User: The target is an ArsR/SmtB family transcription factor from Actinomycetes.

Target sequence: MTEHMEEGTPVADDSLSVVLGALADPTRRAILERLAECDATVGELAEPFPMTIQAVSRHLRVLERAGLIERGREAQWRTSSLDPRPLREVQEWVADFARFWEPVAED

Starting minibinder: HRLTRKERKAKLKSLMDSLINGIAEILQGAADGTLSKAETKQAFKDLSKSFGEGVKRFLEALAQ

A model of the two together, with the target as the first chain:
């Protein structure tokens, strides 16, 4: 029993972690690239992938939770649209990450 | 200034690839001693600035 949290609340899902998790999957990155071209329905997104519509829908929910896409309101012909604004959190993390390489006063 | 659909797709791919590859290269250089601590710090700052400028321009292009 190393950590006292497995039966309790899972590890906190801060917005940076959610965005990084969404981007970790190459299929989700390919979906974002396709949406950069133009908006698409789940059916249109599924065409180039060897995946069911249900599997693509799961990817879209992950992207939507991360704020990386916006989805329309129609249930069946719902379009997804790219929203790259959450990438700013990744930018900030990269900039802040540099602090771990600050010169230490040891010489 | 205005990007075609094909150019938008390529631009986003380039942004994401550059970030992923840039992070990996900086960390590798830090780990194998190719980059000093000061160089590593500056490399991350430069990567963040370049990525942020790319995201900003991409957002502006989408608004057109």
């Amino acid at each position: 029993m190393t950590e006292h949290m497995e039966e309790g609340t899972p590890v906190a899902d801060d917005s940076l972690s959610v965005v990084l998790g969404a981007l970790a999957d190459p299929t989700r990155r390919a979906i974002l690239e396709r949406l950069a071209e133009c908006d698409a329905t789940v059916g249109e997104l599924a065409e180039p992938f060897p995946m069911t519509i249900q599997a693509v829908s799961r990817h879209l929910r992950v992207l939507e939770r991360a704020g990386l896409i916006e989805r329309g309101r129609e249930a069946q012909w719902r379009t997804s649209s790219l929203d790259p604004r959450p990438l700013r959190e990744v930018q900030e993390w990269v900039a802040d990450f540099a602090r771990f390489w600050e010169p230490v006063a040891e010489d | 200034h205005r990007l075609t659909r094909k150019e938008r797709k390529a631009k986003l791919k380039s942004l994401m690839d550059s970030l992923i590859n840039g992070i990996a290269e900086i960390l590798q250089g830090a780990a194998d001693g190719t980059l000093s601590k000061a160089e590593t710090k500056q490399a991350f700052k430069d990567l963040s600035k370049s990525f942020g400028e790319g995201v900003k321009r991409f957002l502006e292009a989408l608004a057109q």

Every structure and outcome here is predicted, and none comes from measurement. With the starting design as the template, how does R8K/F44M fare?

Reply: It ranks lower. In the template, binder R8 hydrogen bonds to the backbone of target A36 and E37, while binder F44 rests against target F97, A98 and W101. The variant cannot be placed reliably, so its contacts are unknown. Lysine offers fewer hydrogen bonds and methionine lacks an aromatic ring, so either replacement could be responsible.

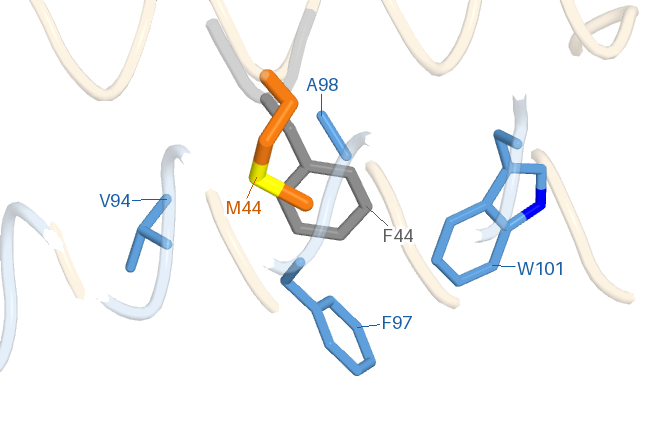
F44M overlaid on the template's pose, with the old side chain gray, the new one orange and target V94, F97, A98 and W101 blue. Only one of the repeated predictions is pictured each time, with dashes for its possible hydrogen bonds; the text goes by what most predictions agree on, which may be fewer bonds.

User: What does K9R/K41S do?

Reply: Predicted binding is improved, and this variant becomes the template. On the binder's first helix, K9 touches only target E33, whereas R9 also reaches R34 and forms a salt bridge with E37. On the second helix, S41 keeps the contact with target W101 and trades a salt bridge to E102 for a hydrogen bond to the A98 backbone. Binder K45 takes over the pairing with E102 and also meets A98. Both sites plausibly help, but their effects cannot be separated.

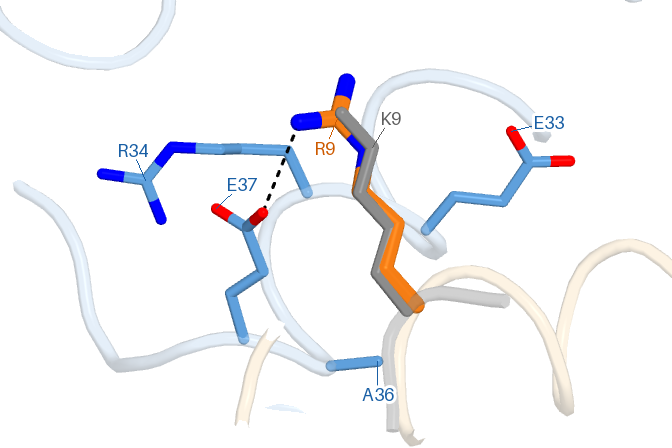
K9R beside target E33, R34, A36 and E37.

User: And M16F?

Reply: This replacement is computed to be favorable and joins the template. Binder M16, on the first helix, lies against target R29 and E33. F16 keeps both and adds target L23, L32 and L87, suggesting that the ring fills a hydrophobic recess that methionine leaves partly empty.

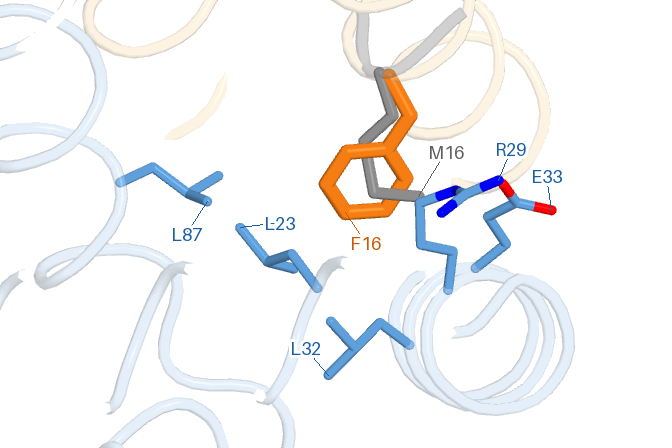
M16F among target L23, R29, L32, E33 and L87.

User: How does R9W compare?

Reply: It ranks far lower. Binder R9 lies along target E33, R34 and E37, pairing with E37 despite the nearby positive charge of R34. No dependable complex emerges with W9. A bulky, neutral ring cannot form that salt bridge and probably suits this charged patch poorly.

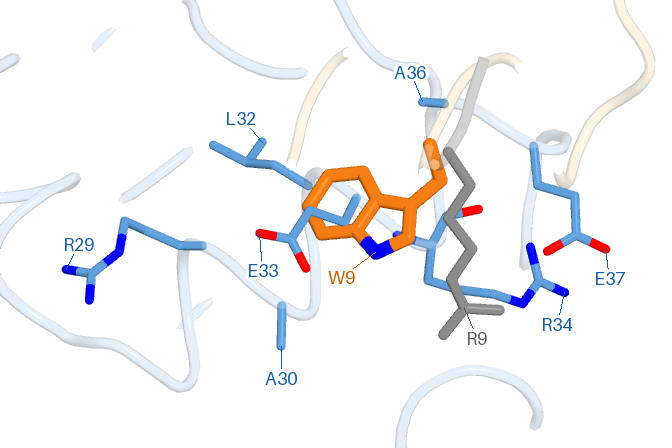
R9W overlaid on the template's pose, near target E33, R34 and E37.

User: What about S41H/L62F?

Reply: Predicted binding is essentially unchanged, so the template stays. Binder H41 retains serine's hydrogen bond to target A98 and contact with W101, adding E102 and P103. Near the binder's C terminus, F62 extends leucine's contact with target P84 to A36 and L82, and binder L59 gains target R85. However, binder K45 loses its salt bridge to target E102, and binder F51 leaves target L87. The gains and losses may cancel.

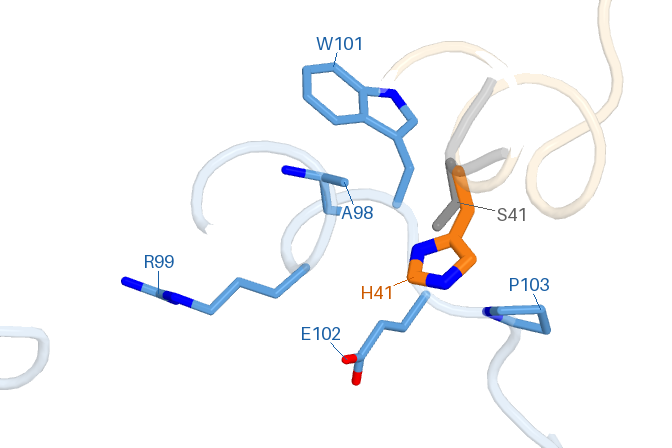
S41H with target A98, W101, E102 and P103.

User: What happens with R5N?

Reply: It ranks about level with the template and is not kept. Near the binder's N terminus, arginine and asparagine both touch target E37, so a positive charge seems dispensable here.

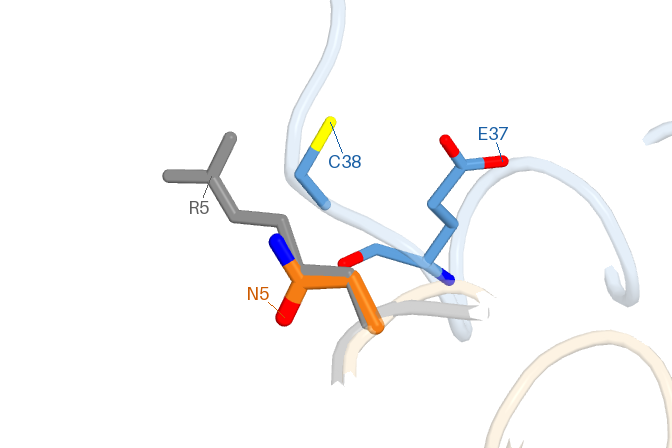
R5N next to target E37 and C38.

User: And S14A?

Reply: The replacement is computed to be neutral, and S14 stays. Neither side chain at this position on the binder's first helix makes a lasting contact with the target, which fits the result.

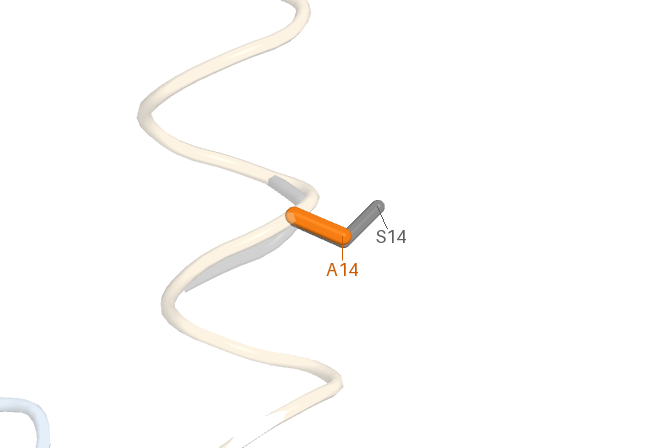
S14A, with no target residue close enough to be drawn.

User: How does A38M fare?

Reply: Predicted binding is about the same, leaving the template as it is. Binder A38, on the second helix, only grazes target W101 and P103, and M38 only grazes W101. The longer side chain apparently finds little surface to cover.

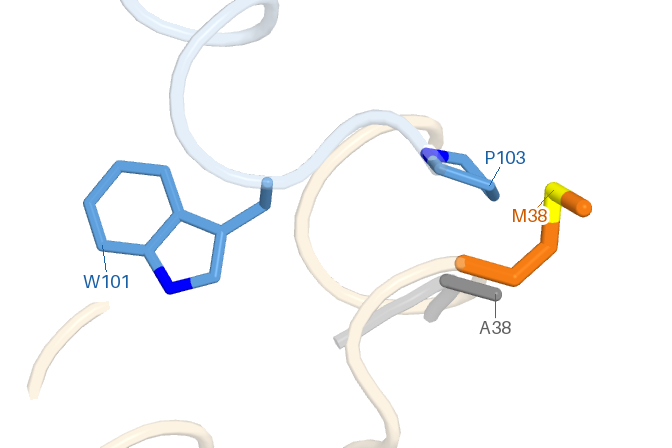
A38M near target W101 and P103.

User: What does K13N do?

Reply: Predicted binding is sharply reduced. Binder K13, on the first helix, rests against target E33, while the variant has no trustworthy placement. Asparagine may be too short to keep that contact. It also removes a positive charge near an acidic residue, although the template shows no salt bridge there.

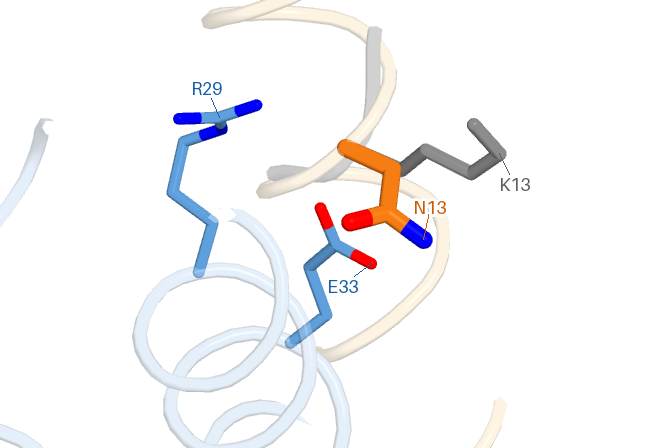
K13N overlaid on the template's pose, with target R29 and E33.

User: What about G52A/V55L?

Reply: The pair is computed to be unfavorable. On the binder's second helix, A52 settles against target Q91, which glycine only skims, and L55 adds target R88 to valine's contact with L87. Meanwhile, binder F51 loses target V90. The added bulk may shift the helix enough to loosen neighboring packing, though neither replacement is tested alone.

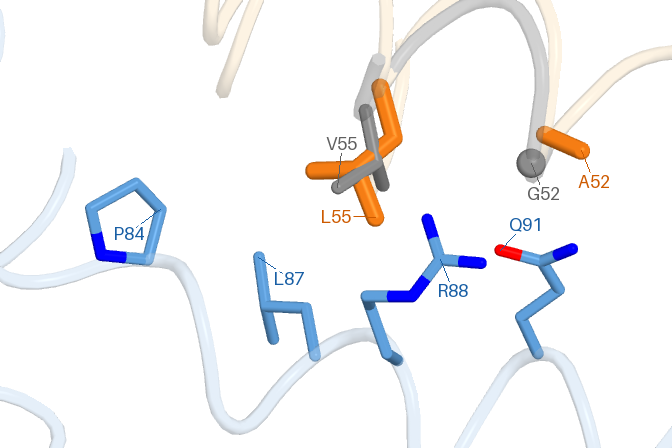
G52A/V55L facing target P84, L87, R88 and Q91.

User: How does F16N compare?

Reply: This variant ranks much lower. Binder F16 sits among target L23, L32 and L87 and against R29 and E33, whereas the contacts of N16 cannot be assigned with confidence. A small polar amide is probably a poor partner for the leucines, consistent with the earlier gain from phenylalanine.

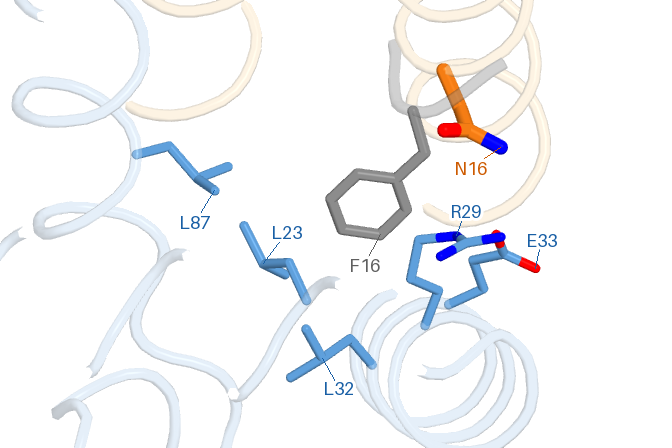
F16N overlaid on the template's pose, among target L23, R29, L32, E33 and L87.

User: And F16W/S41L?

Reply: Together they are computed to be strongly unfavorable, and the resulting binding mode is uncertain. Tryptophan may be too large for the recess that holds binder F16. Leucine's side chain cannot reproduce the hydrogen bond from binder S41 to target A98, beside W101. Either or both could explain the drop.

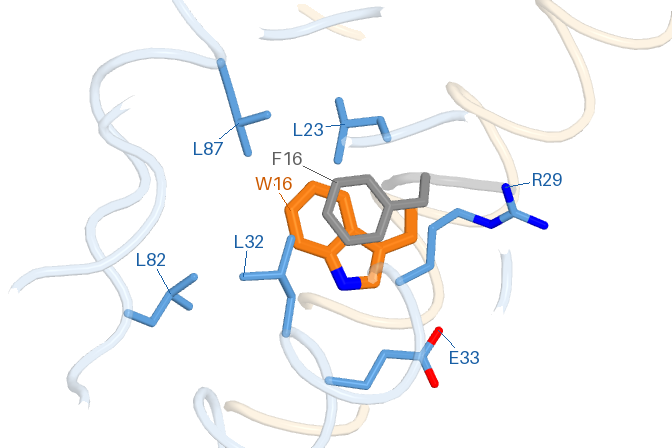
F16W with target L23, R29, L32, E33, L82 and L87.

User: What happens with L27I/S48L?

Reply: Predicted binding is greatly reduced. Binder L27, on the first helix, only brushes target F97 and W101. Binder S48, on the second, hydrogen bonds to the target Q91 backbone and fits against V94 and A95. The variant yields no reliable arrangement. Crowding by L48 is plausible, but an effect of the branched I27 on its helix cannot be excluded.

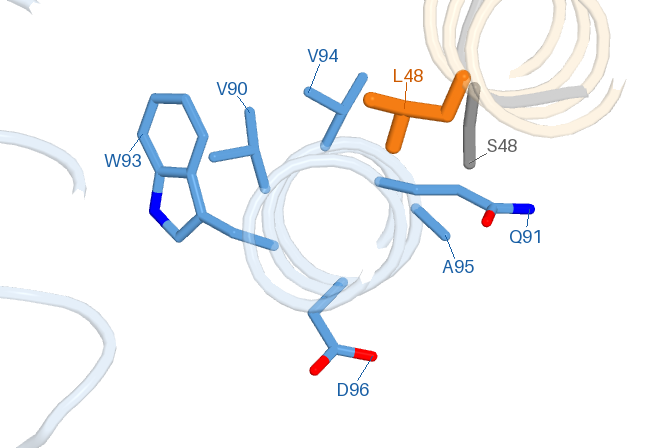
S48L overlaid on the template's pose, near target Q91, V94 and A95.

User: How does K13F fare?

Reply: It ranks far lower, and the binder's position becomes uncertain. Phenylalanine supplies bulk, yet does not stand in for binder K13 against target E33. Taken with K13N, this suggests that the site prefers a long, flexible, positively charged side chain.

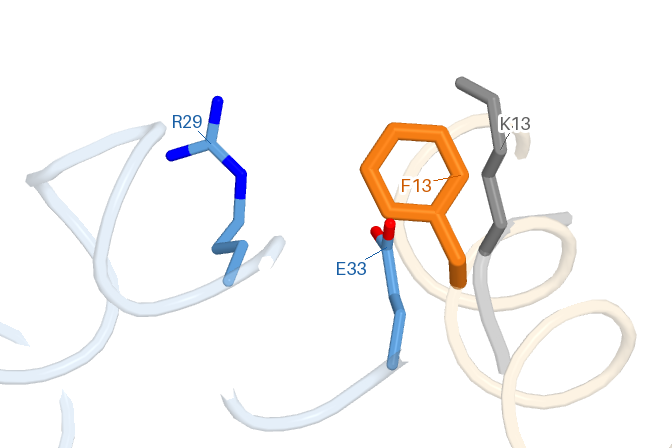
K13F overlaid on the template's pose, beside target R29 and E33.

User: What about S41I/G52H?

Reply: Predicted binding is reduced. Binder I41 touches target A98, W101 and E102 but lacks serine's hydrogen bond to the A98 backbone. Binder H52 leans on target Q91, which glycine hardly reaches. The lost bond may matter, as may the bulk at position 52, since both variants that enlarge it rank lower. Neither cause is isolated.

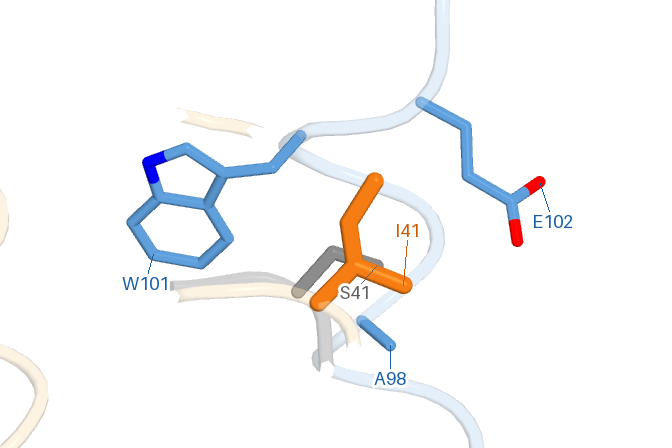
S41I against target A98, W101 and E102.

User: What does K37R/L59I do?

Reply: It ranks higher and becomes the template. The replacements lie toward opposite ends of the binder's second helix. K37 scarcely meets target W101, whereas R37 lies against it and hydrogen bonds to the target F100 backbone. Arginine's flat guanidinium group is suited to both roles. Binder I59 keeps leucine's contact with target P84 and adds R85. The gain could come from either end.

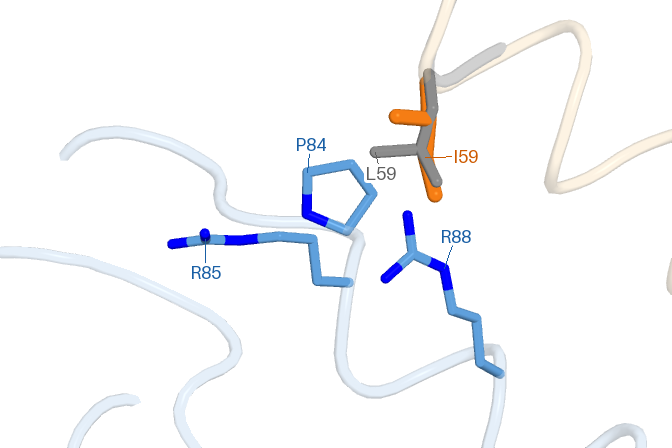
L59I beside target P84, R85 and R88.

User: And S48A?

Reply: Predicted binding is effectively unchanged, so the template keeps S48. Binder A48 preserves the packing against target V94 and A95 while giving up the hydrogen bond to Q91. Alongside L27I/S48L, this suggests that small size matters more here than the hydroxyl group.

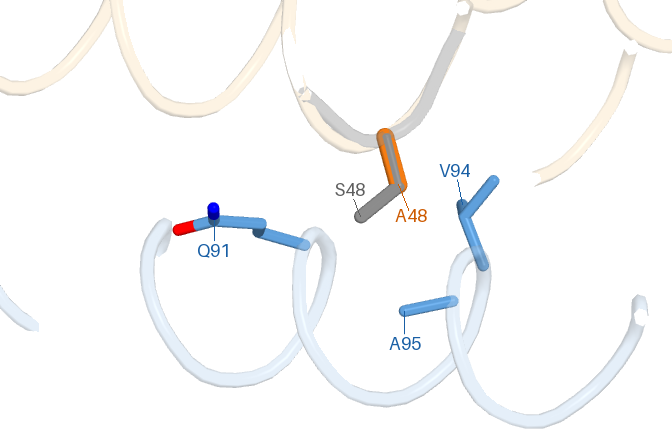
S48A with target Q91, V94 and A95.

User: How does K56E compare?

Reply: It is computed to be favorable and enters the template. Binder K56, on the second helix, has no persistent target contact, but E56 forms a salt bridge with target R88. Reversing the charge appears to give that arginine a complementary partner.

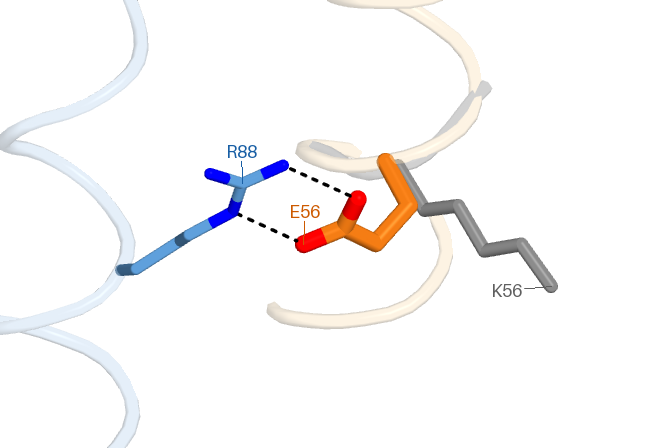
K56E and target R88.

User: Which design ranks highest overall?

Reply: The template carrying K9R/M16F/K37R/K41S/K56E/L59I does. It ranks far higher than the start, and its interface is predicted with confidence.

Its sequence: HRLTRKERRAKLKSLFDSLINGIAEILQGAADGTLSRAETSQAFKDLSKSFGEGVERFIEALAQ

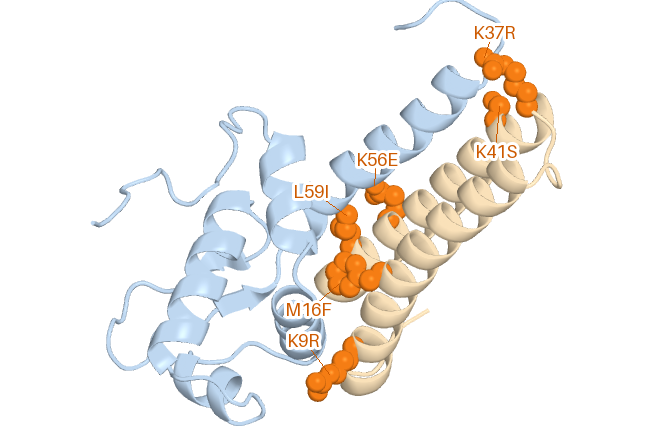
The whole final complex, with the target pale blue, the binder pale orange and the side chains that differ from the start as orange spheres.

User: What does this target want from a binder?

Reply: The predictions favor two helices with a hydrophobic face bordered by complementary charges. Single replacements give the clearest evidence: phenylalanine at binder position 16 against target L23 and L32, lysine at 13 beside target E33, arginine at 9 pairing with target E37, and glutamate at 56 pairing with target R88.

Along the second helix, binder F44 covers target F97, A98 and W101, while binder L47, F51, V55, F58, I59 and L62 follow the surface from target V94 to L82. Their importance is inferred mostly from contacts. Paired replacements also support binder R37 and S41, which hydrogen bond to the target backbone around W101. Binder position 48 accepts a small side chain, either serine or alanine, and positions 5, 14 and 38 tolerate the replacements tried.

The predictions argue against tryptophan at binder position 9, asparagine or phenylalanine at 13, and a small polar residue at 16. With less certainty, because the replacements come in pairs, they also disfavor tryptophan at 16, leucine or isoleucine at 41, extra bulk at 48, 52 and 55, and giving up R8 and F44 together.